The binder covers a mostly helical surface on the bacterial small ribosomal subunit protein uS11, where two phenylalanines and a proline lie among polar and positively charged side chains. It is a 67-residue minibinder that meets this surface with its first two helices. All structures and effects on binding described here are computed, and however reasonable they look, none has been measured.

Target sequence: MSYKKKTKKQKRQIDSAIAHVKSTFNNTLVSITTEDGDVLLRSSSGALGFKGARKGTPFVASQIGTNLAKEMVAMGIKSLEVNLQGPGSGRDSIVRAFQSSGLNISTLRDVTPLPHNGCRAPKKRRV

Starting binder sequence: ESLRQRLIYELIDRYDEYRKKVSPSKAKIALDMGVDLVIKFVKSGNPKTFEEQKDRFFESMERIKNQ

Co-folded model of the target and the binder:
Amino acid sequence: MSYKKKTKKQKRQIDSAIAHVKSTFNNTLVSITTEDGDVLLRSSSGALGFKGARKGTPFVASQIGTNLAKEMVAMGIKSLEVNLQGPGSGRDSIVRAFQSSGLNISTLRDVTPLPHNGCRAPKKRRV
Amino acid sequence: ESLRQRLIYELIDRYDEYRKKVSPSKAKIALDMGVDLVIKFVKSGNPKTFEEQKDRFFESMERIKNQ
């Protein structure tokens, strides 16, 4: 018989999390993960019922951020890393929503992927 | 289709018309005010409060436009 009881005194409080914000042309997608990459929460403009070009607006992004922040605070999360990907206009708005909800933004990164093809680095353009 | 969604759509559409009529700096001020309004609405959930604050927001946008 295996012993499966965990020590109650060592309750796992998730103090920090990582927000992965993916801003596309007509959508905003957000995942909240642990440092290990386990997904805790997820939301998007479409999941909230928004449609069309309105899904990419700063106003919808602020709603997504506020809803997620409320859930993060309820889970005990106090510190948040934010990884921003893509050119969408909602980047400032979602960070503002997180901060307004009492989360401490420990790190803010732009993680937009660089293009890679099978030739040379794309930093130099030919005229 | 929720009441919240419709109220936010109205804000989006009215802001979009507003930003076409003003300088980028005025548009940014109005955007920040509108974002703060949405944050408050999502936190409170009170549609009556949101309607009142939305009316004040649009009045403020007009005042900024006329500066």
């Amino acid at each position: 018989m295996s012993y499966k009881k965990k020590t109650k005194k060592q309750k796992r409080q998730i103090d920090s999390a990582i927000a992965h914000v993916k801003s596309t042309f007509n959508n905003t997608l957000v995942s909240i993960t642990t440092e290990d990459g386990d997904v805790l929460l997820r939301s998007s403009s479409g999941a909230l019922g928004f449609k069309g070009a309105r899904k990419g607006t700063p106003f919808v992004a602020s709603q997504i951020g506020t809803n997620l922040a409320k859930e993060m605070v309820a889970m005990g999360i106090k510190s948040l890393e934010v990884n921003l990907q893509g050119p969408g206009s909602g980047r400032d708005s979602i960070v503002r929503a997180f901060q307004s909800s009492g989360l401490n933004i420990s790190t803010l990164r732009d993680v937009t992927p660089l293009p890679h093809n099978g030739c040379r680095a794309p930093k130099k353009r030919r005229v | 289709e929720s009441l919240r969604q419709r109220l936010i759509y109205e804000l989006i559409d009215r802001y979009d018309e507003y930003r076409k009529k003003v300088s980028p700096s005025k548009a940014k001020i109005a955007l920040d005010m509108g974002v703060d309004l949405v944050i408050k609405f999502v936190k409170s959930g009170n549609p009556k409060t949101f309607e009142e604050q939305k009316d004040r927001f649009f009045e403020s946008m007009e005042r900024i436009k006329n500066q």

At the start, binder helix 1 lies against target Phe50, Arg54 and Phe59, while helix 2 reaches from target Pro58 and Phe59 to Lys70 and across to the helix carrying Arg96. Each variant is made from, and compared with, the template, meaning the best design so far.

Gln5Glu, Asp13His and Gly34Asp together give a far poorer predicted binder, with no reliable placement on the target. In the template, binder Gln5 hydrogen-bonds to the backbone of target Gly49, Asp13 forms a salt bridge with target Arg54, and Gly34 grazes target Phe59. Losing the bridge or putting a charge beside an aromatic ring could each be costly.

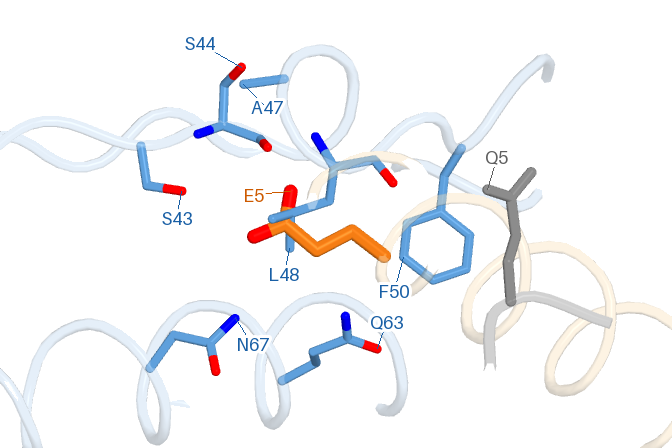
Gln5Glu overlaid on the template's pose near target Leu48, Phe50 and Gln63, with the old side chain gray, the new one orange and target residues blue. These views use one predicted model apiece and draw its polar contacts as dashes; some don't hold up in repeat predictions, and the text doesn't count them.

Tyr9Phe, in helix 1, is predicted to bind worse. The tyrosine rests against target Phe50 and Arg54 and hydrogen-bonds to the backbone of target Lys51. Phenylalanine keeps the ring without its hydroxyl, so the ring alone seems to offer little, though this variant's pose is uncertain.

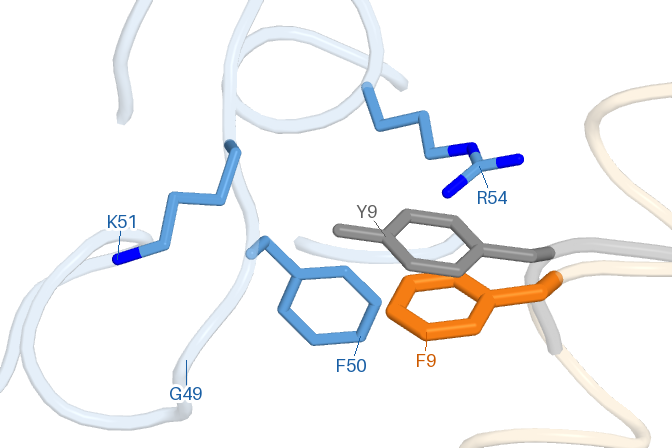
Tyr9Phe beside target Phe50, Lys51 and Arg54.

With Arg4Met, predicted affinity rises, and this variant becomes the template. The arginine in helix 1 only brushes target Gln63 and Asn67, and methionine only brushes Gln63. The benefit may be indirect, since binder Ile8, Ile12 and Val38 gain contacts with target Gln63, Thr57 and Ser62, respectively.

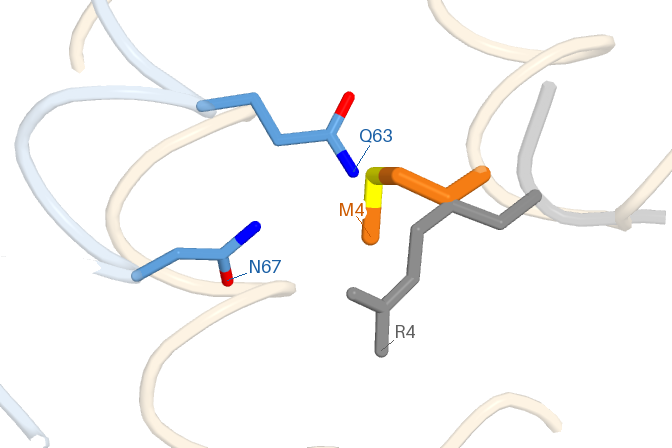
Arg4Met near target Gln63 and Asn67.

The combination of Asp16Met, Lys43Leu and Pro47Ala is inferior by the score. Binder Lys43, in helix 2, hydrogen-bonds to the backbone of target Ser100. Leucine gives up that bond while adding contacts with target Lys70 and Ser101, possibly a poor trade. Binder positions 16 and 47 make no lasting contact before or after, but could also contribute.

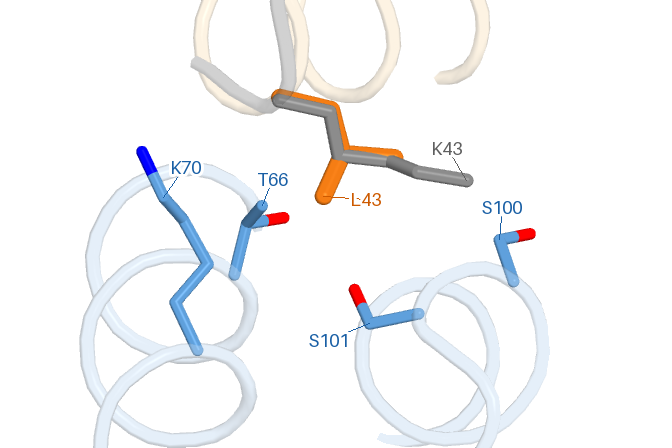
Lys43Leu among target Thr66, Lys70, Ser100 and Ser101.

Pairing Gln5Asn with Ile12Ala lowers predicted affinity. The asparagine keeps the backbone hydrogen bond to target Gly49 and adds one to target Leu48. The alanine still touches target Thr57 and Phe59 but no longer reaches Arg54, which makes the loss of hydrophobic bulk the likelier cause.

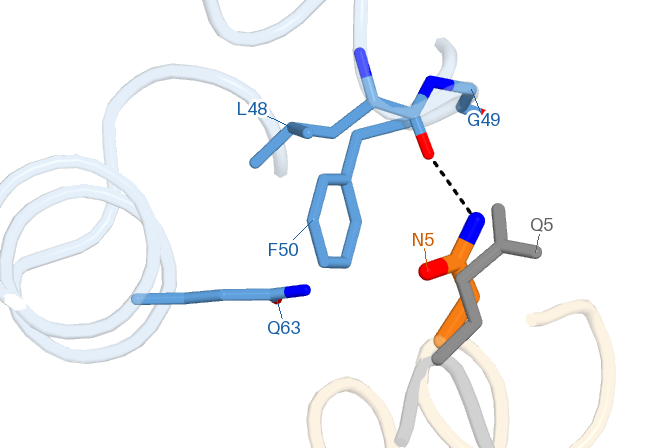
Gln5Asn with target Leu48, Gly49, Phe50 and Gln63.

Tyr9Gly, Asp16Met and Met33Ile make a better predicted binder, and all three pass into the template. Glycine gives up the tyrosine's hydrogen bond and most of its contact with target Phe50 and Arg54. Binder Met16 just reaches target Thr57, position 33 stays off the interface, and Val35 gains contact with target Arg96. These contacts do not readily explain the gain, and no single change can be credited.

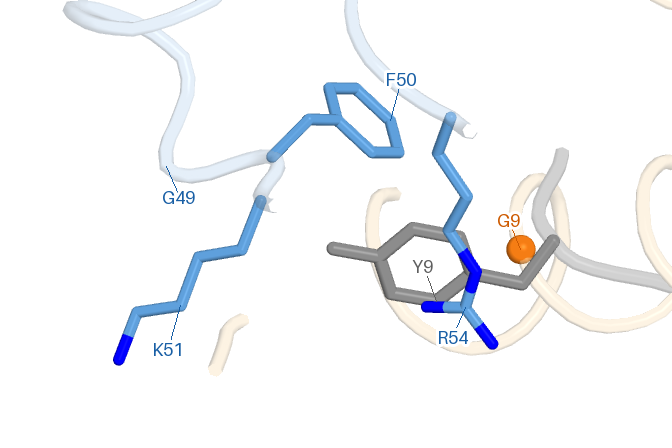
Tyr9Gly beside target Phe50, Lys51 and Arg54.

Ile12Ala on its own is predicted to bind far worse. Isoleucine lies against target Arg54 and Phe59, whereas alanine reaches only target Thr57, and binder Gln5 also loses its hydrogen bond to target Gly49. A large branched side chain here probably helps seat helix 1.

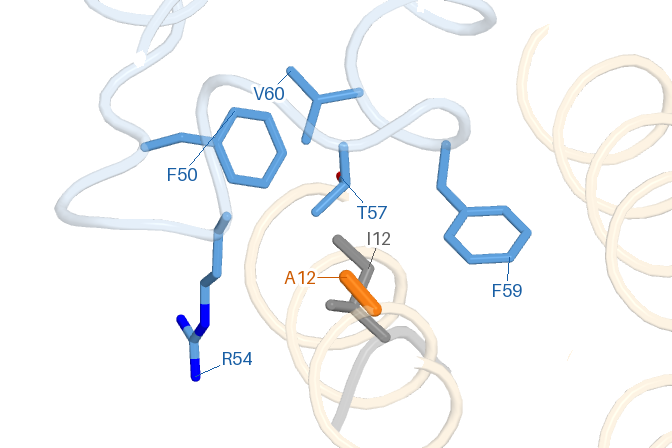
Ile12Ala among target Phe50, Arg54, Thr57 and Phe59.

Predicted affinity is lower with Tyr15Thr, Leu31Met and Asp36Tyr. The threonine still touches target Phe59, and the methionine both Pro58 and Phe59, but the tyrosine offers nothing in place of the aspartate's salt bridge to target Arg96. Binder Val35 and Ile39 also lose that arginine, and binder Leu11 loses target Phe59, suggesting a looser fit along both helices.

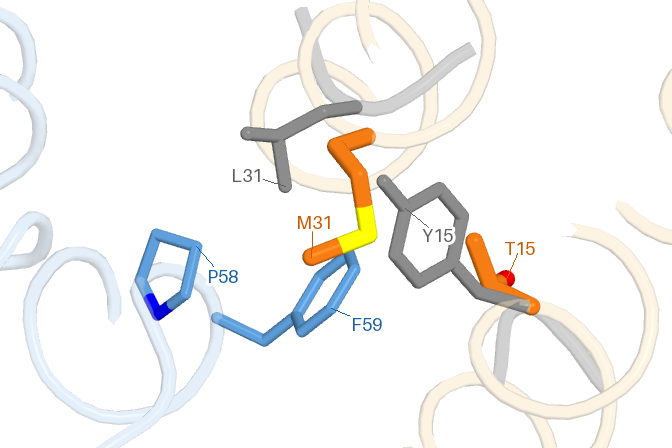
Leu31Met and Tyr15Thr next to target Pro58 and Phe59.

Asp13Tyr is far inferior by the score, and its position on the target is unresolved. A neutral aromatic ring replaces the carboxylate that pairs with target Arg54. As the only change in this variant, it points to that salt bridge as an important anchor for helix 1.

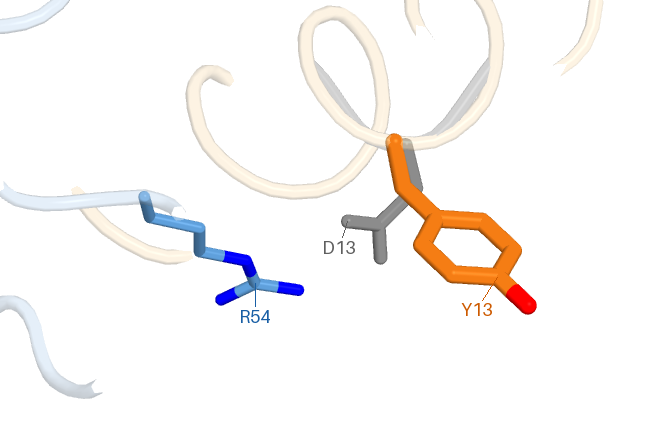
Asp13Tyr overlaid on the template's pose beside target Arg54.

With Leu31Asn and Asp32Asn in helix 2, predicted affinity falls steeply. Binder Asn31 keeps contact with target Pro58 but not Phe59, which binder Leu11 also loses. At binder position 32, the template's salt bridge to target Arg96 gives way to neutral hydrogen bonding. Both nonpolar cover and charge pairing appear to suffer.

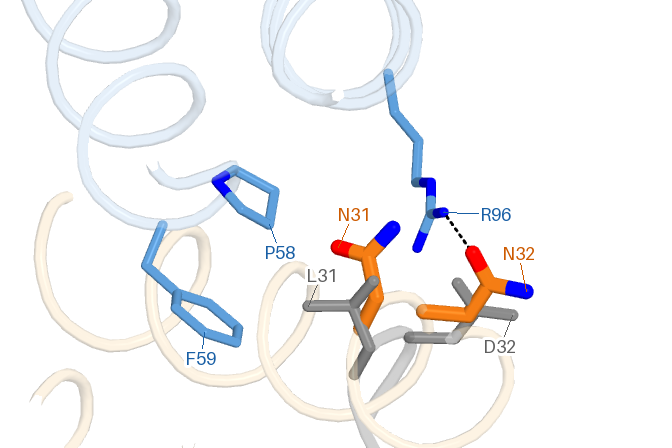
Leu31Asn and Asp32Asn with target Pro58, Phe59 and Arg96.

Val42Ile, further along helix 2, yields a much poorer predicted binder. Both side chains sit against target Gln63 and Thr66, and the backbone hydrogen bond to target Lys70 remains. Only the contact between binder Val35 and target Arg96 disappears. The extra carbon may nudge the helix, but the contacts hardly account for so large an effect.

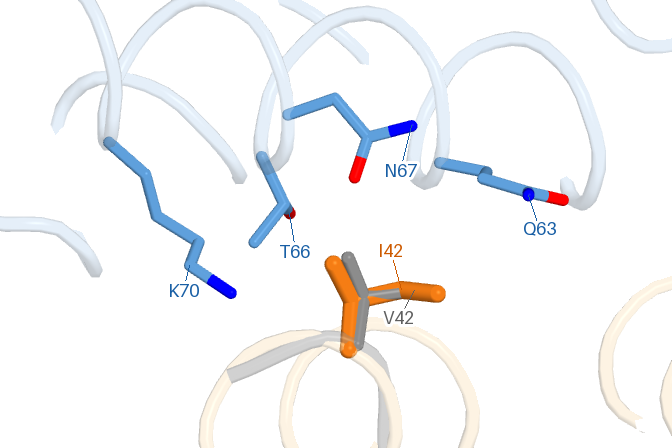
Val42Ile among target Gln63, Thr66, Asn67 and Lys70.

The variant carrying Glu1Arg and Ile8Glu is predicted to bind far worse and cannot be placed with confidence. In the template, binder Glu1 has no stable partner, while Ile8 lies against target Phe50 and Gln63. Burying a carboxylate there is probably expensive, although the charge reversal at the terminus may add to the cost.

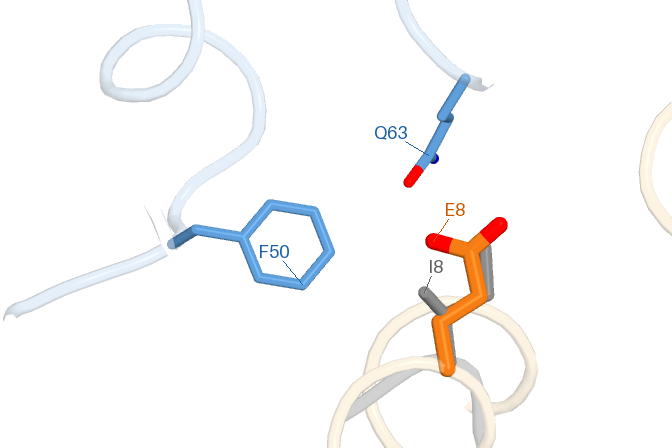
Ile8Glu overlaid on the template's pose near target Phe50 and Gln63.

Gly9Tyr, Leu31Met and Ile33Met together send predicted affinity much lower. The restored tyrosine meets target Phe50 and Arg54 and hydrogen-bonds to the target backbone at Gly49 and Lys51. Meanwhile binder positions 11 and 31 both lose target Phe59, and position 33 stays out of contact. Added hydrogen bonds evidently do not guarantee a better design.

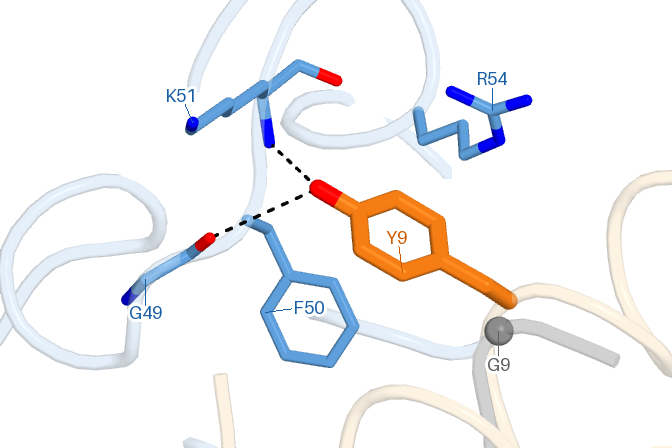
Gly9Tyr beside target Gly49, Phe50, Lys51 and Arg54.

Gln5Asn with Leu31Val is superior by the score and becomes the template. The asparagine shifts the backbone hydrogen bond from target Gly49 to Leu48 and adds a bond to target Gln63. Valine touches only target Pro58, yet binder Leu11 stays on target Phe59, a contact lost in the variants with methionine or asparagine at position 31. Either change could be responsible, and the result hints that Ile12Ala was the liability in the earlier pairing with Gln5Asn.

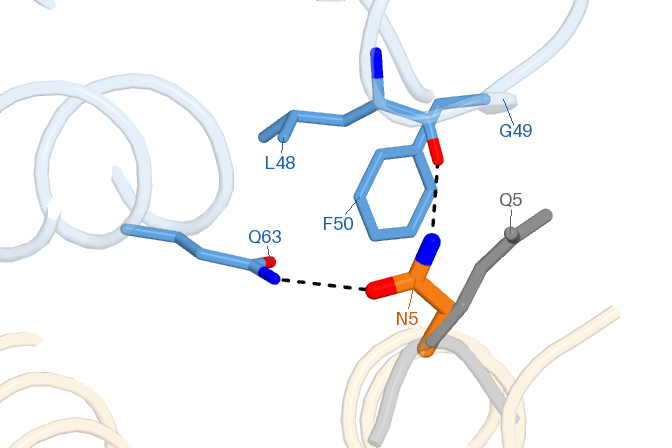
Gln5Asn near target Leu48, Gly49, Phe50 and Gln63.

Leu11Tyr, Val35Phe and Lys43Val produce a far poorer predicted binder with no dependable pose. In the template, binder Val35 nestles among target Pro58, Phe59, Ser93 and Arg96, and Leu11 also meets target Phe59, so aromatic rings may crowd these sites. Valine also lacks the amine with which binder Lys43 can bond to the backbone of target Ser100.

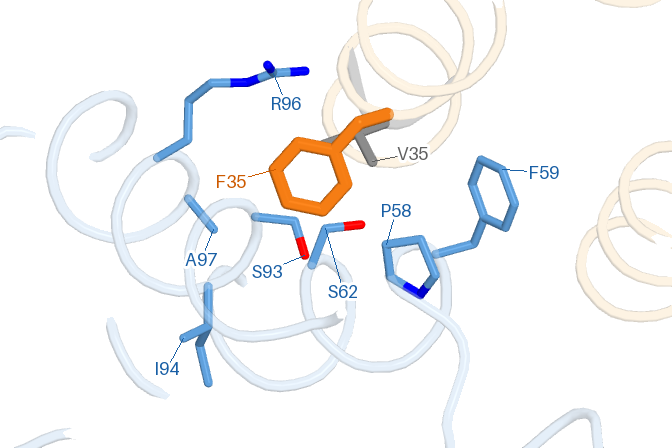
Val35Phe overlaid on the template's pose among target Pro58, Phe59, Ser93 and Arg96.

Predicted affinity falls sharply with Ile12Val, Ala30Met and Asp36Tyr, and the binding mode is unclear. These changes trim the side chain lying on target Arg54 and Phe59, enlarge one at the edge of that phenylalanine, and remove a salt bridge to target Arg96. The first and last echo earlier losses, but their shares cannot be separated.

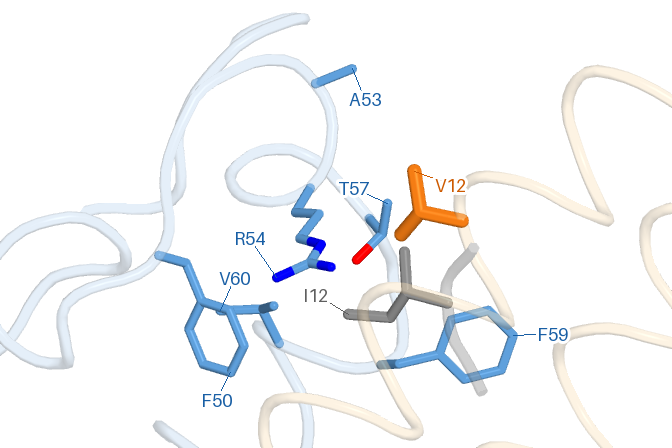
Ile12Val overlaid on the template's pose near target Arg54, Thr57 and Phe59.

Gly34Arg is predicted to bind much worse, leaving no trustworthy pose. The glycine lies where helix 2 skims target Phe59. Together with the earlier variant containing Gly34Asp, this suggests little tolerance there for added bulk or charge.

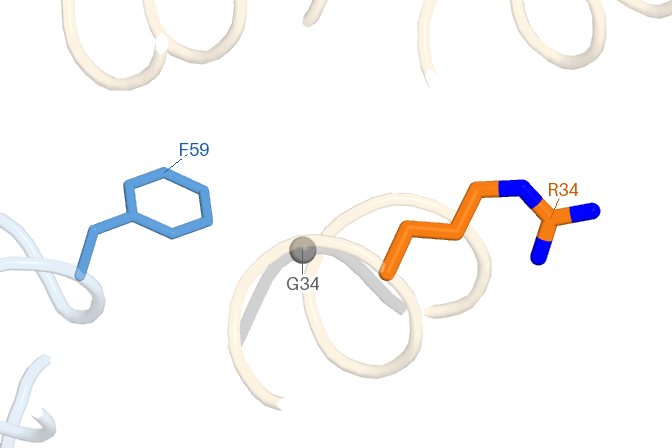
Gly34Arg overlaid on the template's pose beside target Phe59.

Asn5Phe is inferior by the score. The ring lies against target Gly49 and Phe50 but cannot make the asparagine's hydrogen bonds to target Leu48 and Gln63. A salt bridge that the template forms between binder Glu1 and target Arg54 also goes. Polar bonding seems to suit this site better than extra hydrophobic surface.

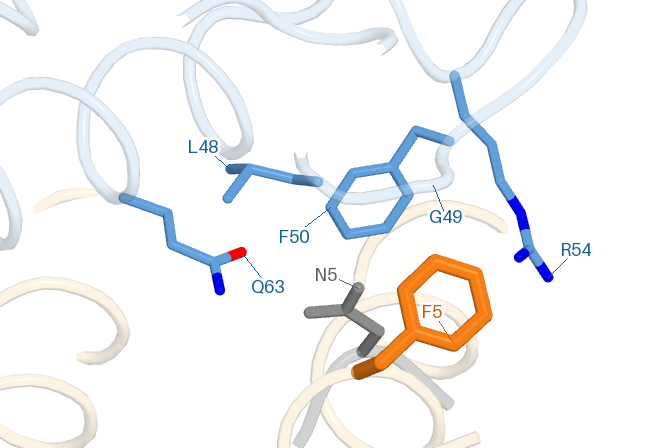
Asn5Phe with target Leu48, Gly49, Phe50 and Gln63.

Met4Arg, which restores the starting residue, gives much lower predicted affinity and an uncertain pose. Methionine's faint contact with target Gln63 does not explain this, but the direction agrees with Arg4Met. An extra positive charge may be unwelcome near so basic a target.

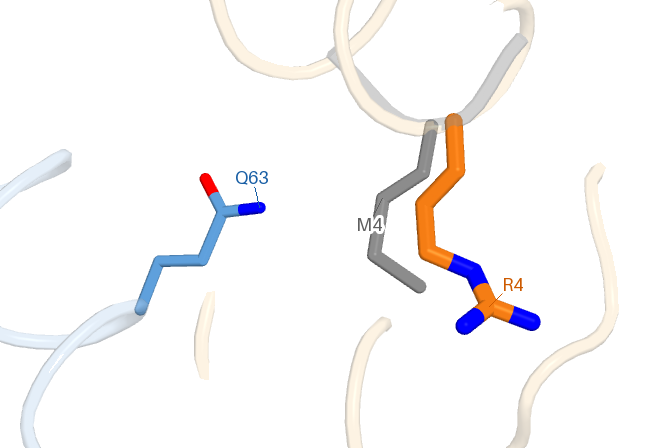
Met4Arg overlaid on the template's pose near target Gln63.

The best design overall carries Arg4Met, Gln5Asn, Tyr9Gly, Asp16Met, Leu31Val and Met33Ile. It is a far better predicted binder than the starting design, and its interface is modelled with confidence.

Final binder sequence: ESLMNRLIGELIDRYMEYRKKVSPSKAKIAVDIGVDLVIKFVKSGNPKTFEEQKDRFFESMERIKNQ

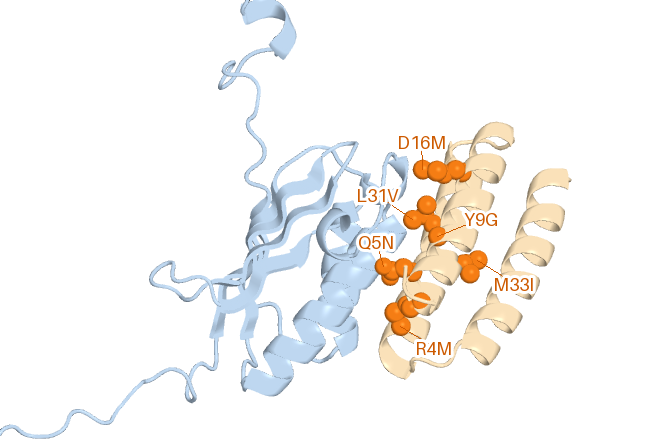
The whole final complex, with the target pale blue, the binder pale orange and side chains that differ from the start as orange spheres.

For this target, the predictions favor a closely fitted hydrophobic core. On binder helix 1, Ile8 covers target Phe50, while Leu11, Ile12 and Tyr15 gather around target Phe59. On helix 2, the compact aliphatic residues Val31, Val35, Val38, Ile39 and Val42 follow the target surface from Pro58 to Thr66. Around this core, acidic side chains meet the target's arginines, with binder Glu1 and Asp13 at Arg54, and binder Asp32 and Asp36 at Arg96. Hydrogen-bond donors at binder positions 5 and 43, asparagine and lysine, reach the target backbone. Methionine is preferred to arginine at binder position 4, while Gly9, Met16 and Ile33 are supported only as a group.

The predictions argue against shrinking binder Ile12, enlarging Val42, replacing the acid at 13, or putting a large charged residue at 34. From combined changes, and so less firmly, they also argue against a charge at binder position 8, aromatic rings at 11 and 35, loss of the acids at 32 and 36, and anything that draws binder Leu11 away from target Phe59.